# Side-chain replacements in a minibinder against a thioesterase

The target is a thioesterase from Pseudomonadota, possibly one domain of it: MIEPTSAEFLQQVRVYYEDTDAAGIVFYANYLKFFERARTEWLRALGFNQSELVGRTGRVFVVHSLDMRYRKPARLDDLLTIRSQITRVGRASIHFAQRAERDGELLAEGGIQVCCVDTTNLRPAELPGDVHDKLKSIQG

The starting design is a 79-residue minibinder: MSVLGLLVAKAYSYEGRPIYVIMYKNNRLFNFYYKDGKVYMISADKRSFIFNNFEEMEEYFKKFFDEKELEVLRKLKPQ

Structure prediction before any mutation:
Amino acid sequence: MIEPTSAEFLQQVRVYYEDTDAAGIVFYANYLKFFERARTEWLRALGFNQSELVGRTGRVFVVHSLDMRYRKPARLDDLLTIRSQITRVGRASIHFAQRAERDGELLAEGGIQVCCVDTTNLRPAELPGDVHDKLKSIQG
Amino acid sequence: MSVLGLLVAKAYSYEGRPIYVIMYKNNRLFNFYYKDGKVYMISADKRSFIFNNFEEMEEYFKKFFDEKELEVLRKLKPQ
């Protein structure tokens, strides 16, 4: 059995009215918010607050590319587990695989490439060394 | 694909249909798809739009997007 490690992060999300269309089904684009929150919370759990990182390094993370596959709908009051894994850490990029699950059932999944960007010129910049080293150590 | 504040992505619906999702400034969400040469778009506030082509949809977004953001959107134009 592969022992669970920090290379995987789980966050639960309750589906509210604001997340759904008129039929009570989660709006496709709203999964992007769920996934973004999970990435943010994973960094926090690893000891990195993004506002603090911006203040000391002048660097911010932005999504460079994203693809999604929607498998089954989620509905009002569902409790989703957002499962996140880091699949690759580059010099200026972080690659995530993220899934939204309900009771172990896959509802949506995506591959997300995040780029580290210098806030002063909006061009790619190297990940801060402490961030890079930590994320590399938990890369799956 | 993204520019700061705008994210667009190609996706597949749960029926396997190609769709595109847009998140602008983390709170304005859209999805759209192409059918019979037209663009069908829905915003998260439940407004529905039918555009005769990509260029009409682009014109709608010119009200919100700057030129860099429009360049990102244009990468979703059909070949």

The site combines a target strand, Val63 to Tyr70, with helical residues Tyr28, Ala29, Leu32, Lys33 and Glu36 and loops bearing Asp21, Phe27 and Pro73. The binder's second strand pairs with the target strand through the backbone of binder Tyr12, while side chains from the binder's sheet cover the neighboring, largely nonpolar surface.

All structures and binding changes here are computed, and none is confirmed by measurement. Each variant is compared with the template, the best design up to that point.

## S2Q/N31L

After S2Q/N31L, is the binder expected to hold the target more or less tightly?

Prediction: Less tightly, so the template stays. Binder Ser2 hydrogen-bonds to the backbone of target Val63, and binder Asn31 rests against target Phe27 and Tyr28. The variant cannot be placed reliably on the target, and neither replacement can be blamed alone.

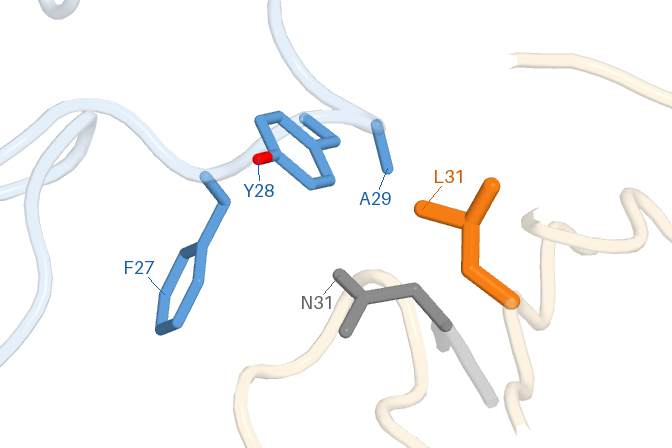
N31L beside target Phe27, Tyr28 and Ala29, with the old side chain gray, the new one orange and target residues blue. These views use one predicted model apiece and draw its polar contacts as dashes; a bond that most other predictions lack is treated as absent in the text.

## F30I

Is there any predicted binding benefit from F30I?

Prediction: None; it is a large liability. Binder Phe30, on the fourth strand, only grazes target Phe27 and Ala29, yet isoleucine leaves the binding mode uncertain. Such light contact does not explain the loss; the ring may support the binder's own fold.

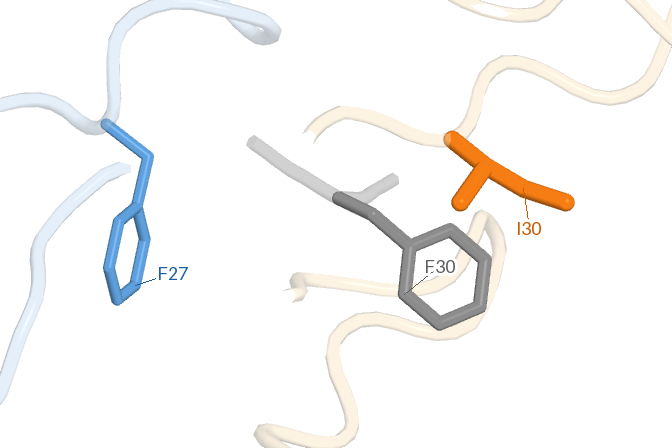
F30I near target Phe27.

## V21L

Is the modelled effect of V21L on affinity enhancing, neutral or detrimental?

Prediction: Strongly enhancing, and this variant becomes the template. On the binder's third strand, Val21 touches target Tyr28, Ala29, Leu32 and Tyr70. Leucine gives up Tyr28, keeps the rest and reaches target Met68. Its extra length probably fills this hydrophobic hollow better, even though binder Leu7 loses target Leu32 and binder Lys46 loses target Ala22.

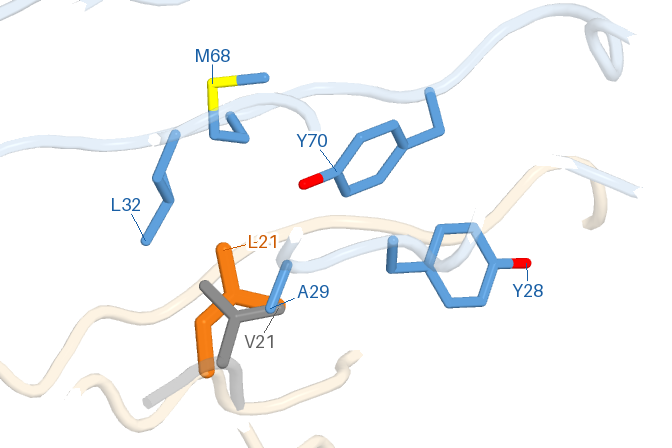
V21L among target Tyr28, Ala29, Leu32, Met68 and Tyr70.

## L21F/L29K

Would L21F/L29K be expected to make a weaker or a stronger binder?

Prediction: A far weaker one, with no dependable placement. In the template, binder Leu21 sits among target Ala29, Leu32, Met68 and Tyr70, and binder Leu29 meets target Phe27, Ala29 and Lys33. Phenylalanine may crowd the hollow and lysine may repel Lys33, but their effects cannot be separated.

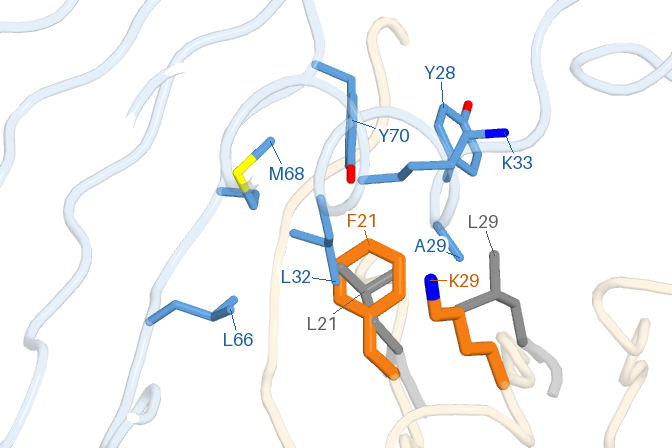
L21F/L29K with target Ala29, Leu32, Lys33, Met68 and Tyr70.

## F30V

After F30V, is modelled binding tighter or looser?

Prediction: Looser, it seems. Valine skims target Phe27 and Ala29 just as phenylalanine does. Elsewhere, binder Tyr12 loses target Arg69, binder Leu29 loses target Phe27, and binder Tyr14 gains target Ile25 but drops its backbone hydrogen bond to target Tyr28. Together with F30I, this suggests an indirect role for the ring that smaller, beta-branched residues cannot fill.

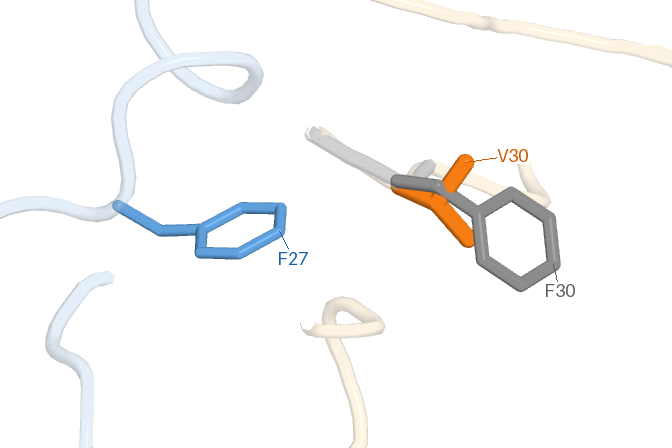
F30V near target Phe27.

## A9V

Does A9V bring any computed binding benefit?

Prediction: No, it is a liability. Either residue at this second-strand position contacts target Leu66. With valine, however, binder Tyr12 loses its backbone hydrogen bond to target Met68 and its contact with Arg69, while binder Lys46 shifts from target Asp21 to Tyr17 and Glu18. The added bulk plausibly disturbs the strand pairing.

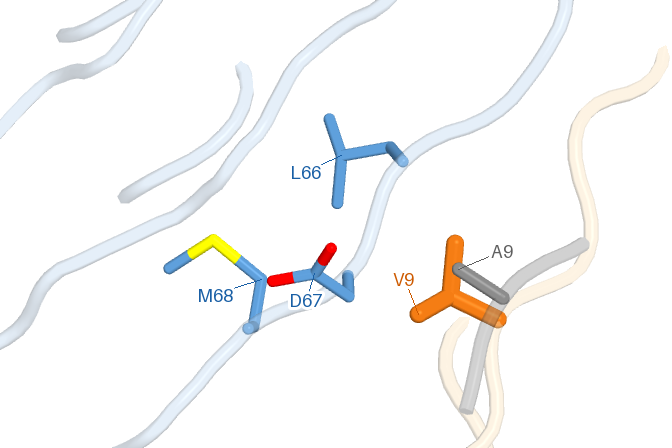
A9V opposite target Leu66, Asp67 and Met68.

## S13D

How should the predicted effect of S13D be classified: enhancing, neutral or detrimental?

Prediction: Enhancing, so S13D joins V21L in the template. At the end of the binder's second strand, serine and aspartate both lie against target Tyr28, and binder Tyr14 loses its backbone hydrogen bond to that residue. These contacts leave the gain unexplained.

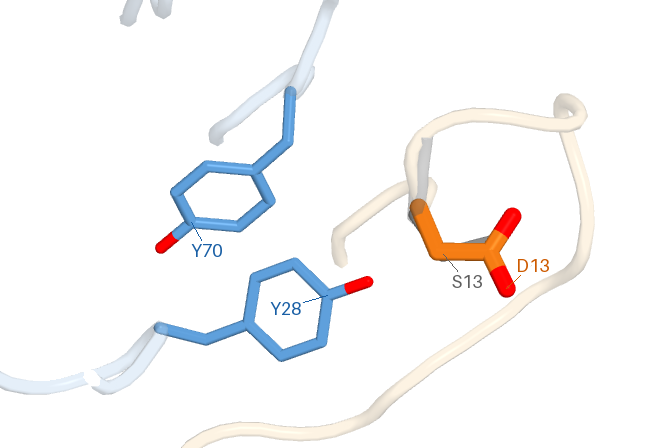
S13D beside target Tyr28 and Tyr70.

## S43M

Does S43M make the modelled binder weaker or stronger?

Prediction: Weaker. On the binder's fifth strand, Ser43 hardly reaches target Phe27, and the longer methionine does no more. Binder Asn31 meanwhile loses target Tyr28, so the cost may be indirect.

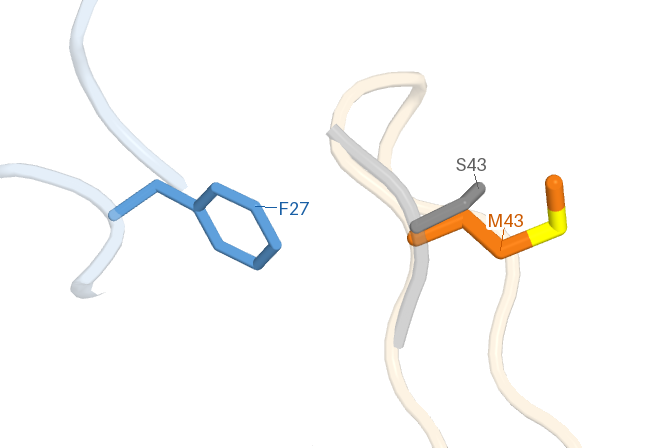
S43M near target Phe27.

## A11W/I42M

After A11W/I42M, is the binder predicted to grip more or less firmly?

Prediction: Much less firmly. Binder Ala11 fits against target Met68 and Tyr70, and binder Ile42 against target Phe27; the variant yields no trustworthy arrangement. Tryptophan may be too large to sit beside the paired strands, although I42M could contribute.

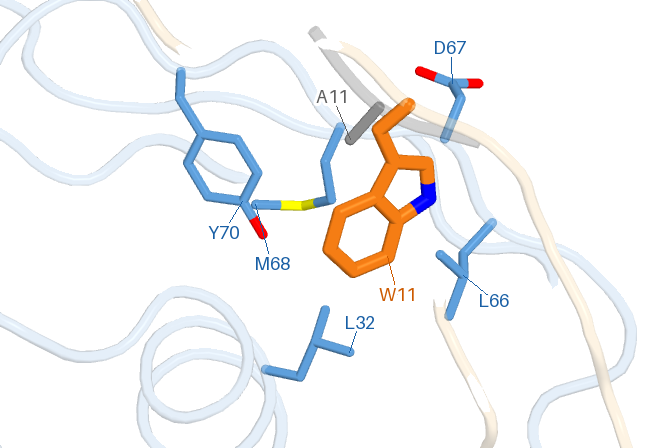
A11W with target Leu32, Leu66, Met68 and Tyr70.

## Y14W

Is any binding benefit expected from Y14W?

Prediction: None; it does harm. Binder Tyr14, in a loop, nestles against target Tyr28 and the stretch from Tyr70 to Pro73. Tryptophan keeps these partners and adds a backbone hydrogen bond with Tyr70. Binder Asn31 also gains a hydrogen bond to the backbone of target Ala29, while binder Asp13 loses target Tyr28. The contacts do not clearly account for the decline.

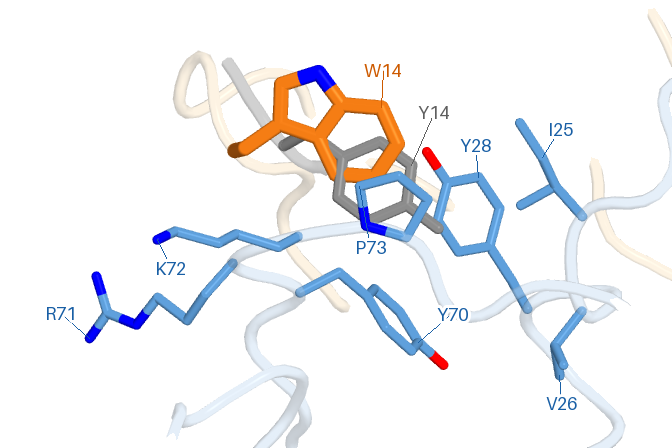
Y14W with target Tyr28, Tyr70, Arg71, Lys72 and Pro73.

## Y14M/L29F

Is Y14M/L29F enhancing, neutral or detrimental for computed affinity?

Prediction: Detrimental. Methionine retains the partners of binder Tyr14 and adds a backbone hydrogen bond with target Tyr70. Binder Phe29, like leucine, touches target Ala29 and Lys33, but binder Asn31 loses target Tyr28. Tyrosine's shape may suit the loop better, as Y14W also suggests, though neither replacement is isolated here.

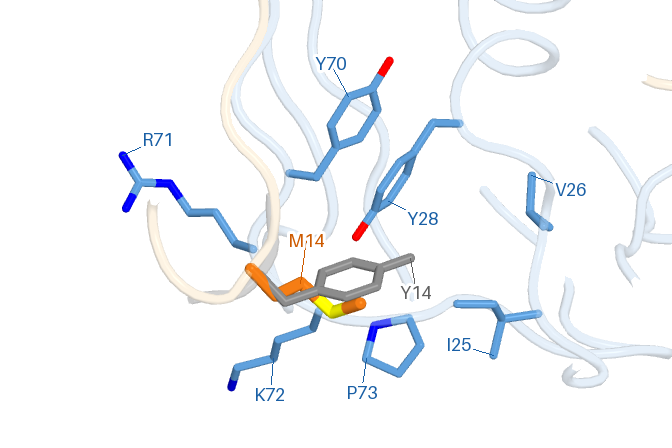
Y14M with target Tyr28 and Tyr70 through Pro73.

## M1L/K46R

Should M1L/K46R be expected to weaken or strengthen binding?

Prediction: To weaken it. Binder Met1 leans on target His64, which leucine only brushes. Binder Arg46 preserves lysine's contact with target Asp21 and its hydrogen bond to the backbone of target Thr20, and adds packing and a hydrogen bond with target Tyr17. The loss at His64 might outweigh these gains, or arginine may carry its own cost.

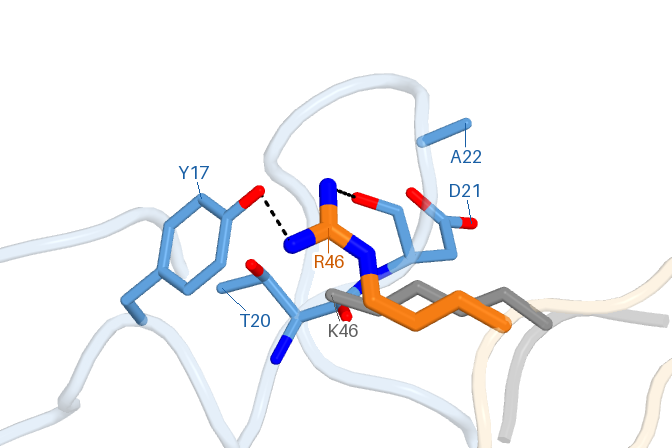
K46R beside target Tyr17, Thr20, Asp21 and Ala22.

## L21Y

After L21Y, does the modelled binder hold on more or less tightly?

Prediction: Far less tightly. Binder Leu21 contacts target Ala29, Leu32 and Met68. Tyrosine loses Met68, instead touching target Tyr28 and Tyr70 and hydrogen-bonding to Tyr70 and the Tyr28 backbone. Among other shifts, binder Tyr12, Met23 and Ala44 lose target Arg69, Leu32 and Phe27, respectively. A rigid ring with a polar tip probably fits the hollow poorly, despite the new bonds.

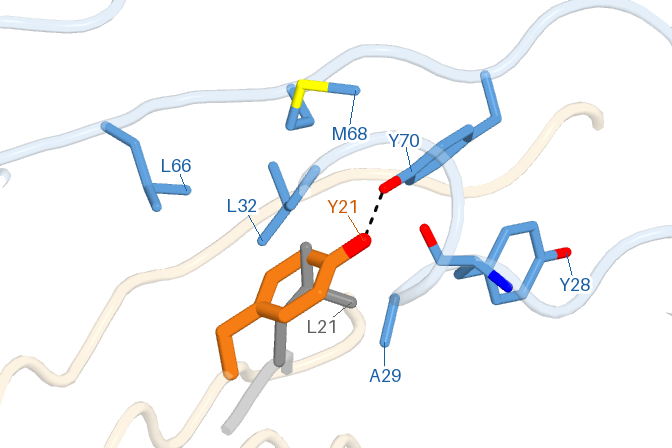
L21Y among target Tyr28, Ala29, Leu32, Met68 and Tyr70.

## A11L

Does A11L offer any predicted binding benefit?

Prediction: No, it is a severe liability. The methyl group of binder Ala11 tucks against target Met68 and Tyr70, whereas leucine gives no reliable complex. This single replacement supports the inference from A11W/I42M that the position has little spare room.

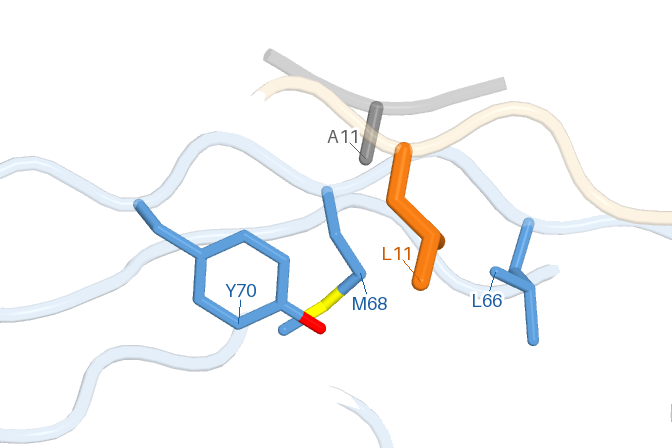
A11L opposite target Leu66, Met68 and Tyr70.

## L21I

Which describes the computed effect of L21I: enhancing, neutral or detrimental?

Prediction: Detrimental. Isoleucine keeps target Ala29 and picks up Tyr70, but loses leucine's contacts with target Leu32 and Met68. Since the two residues are isomers, shape is the likely cause: isoleucine, like valine, branches close to the backbone and misses Met68.

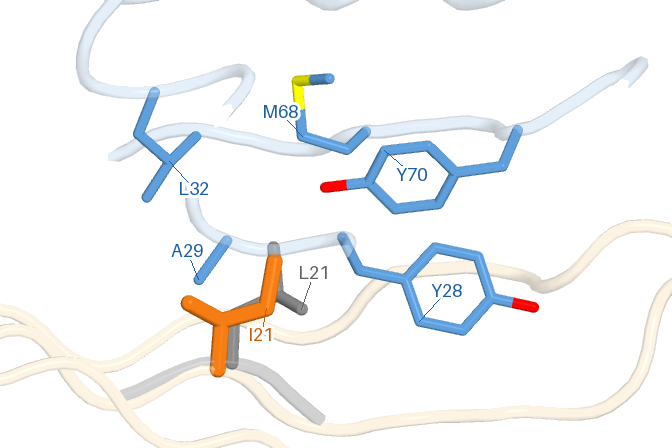
L21I among target Tyr28, Ala29, Leu32, Met68 and Tyr70.

## M23R/I42A

Would M23R/I42A be expected to make a weaker or a stronger binder?

Prediction: A stronger one, and both replacements enter the template. On the binder's third strand, Met23 contacts target Leu32; arginine instead forms a salt bridge with target Glu36 on the same helix. Binder Ala42 still meets target Phe27, as isoleucine does, while binder Lys46 loses its hydrogen bond to the backbone of target Thr20. The charge pairing is a plausible source of the gain, but neither replacement is tested alone.

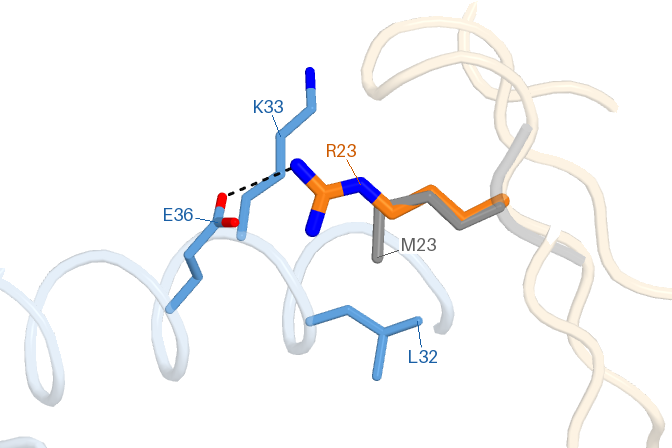
M23R with target Leu32, Lys33 and Glu36.

## K10G/A42S

After K10G/A42S, is computed binding tighter or looser?

Prediction: Apparently neither; it looks about the same, and the template stays. Binder Lys10 makes only glancing contact with target Leu66, Asp67 and Met68, while glycine forms a backbone hydrogen bond with Met68. Binder Ser42 keeps alanine's contact with target Phe27. Both replacements may be tolerated, or their effects may cancel.

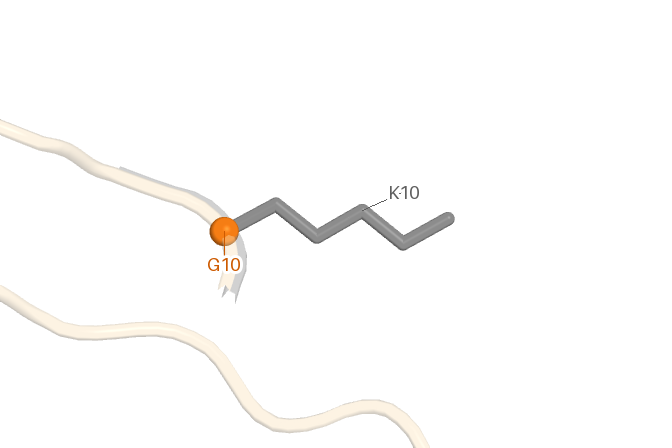
K10G, with no target residue close enough to be drawn.

## What the target wants from a binder

The best design overall carries S13D/V21L/M23R/I42A and is predicted to bind far better than the start, with a confidently modelled interface.

Its sequence is: MSVLGLLVAKAYDYEGRPIYLIRYKNNRLFNFYYKDGKVYMASADKRSFIFNNFEEMEEYFKKFFDEKELEVLRKLKPQ

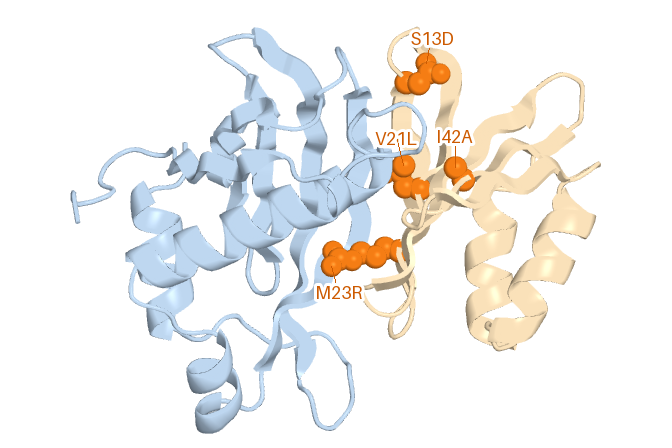
The whole final complex, with the target pale blue, the binder pale orange and side chains that differ from the start as orange spheres.

The predictions favor a binder strand that pairs through Tyr12 with the backbone of target Met68 and Tyr70, with small alanines at binder positions 9 and 11. At binder position 21 they favor leucine, which reaches target Leu32 and Met68, over beta-branched or aromatic residues.

Around this core, they favor binder Asp13, Tyr14 against the target's Tyr70 to Pro73 stretch, and retention of binder Phe30 and Ser43 despite their scant contact. Binder Arg23, facing target Glu36, is favored in combination with Ala42 beside target Phe27.

The predictions argue against added bulk at binder positions 9, 11 and 43, and against trading the Phe30 ring for a smaller branched side chain. They also caution against choosing a replacement for its extra hydrogen bonds alone, since the fit of the side chain appears to matter more at this site.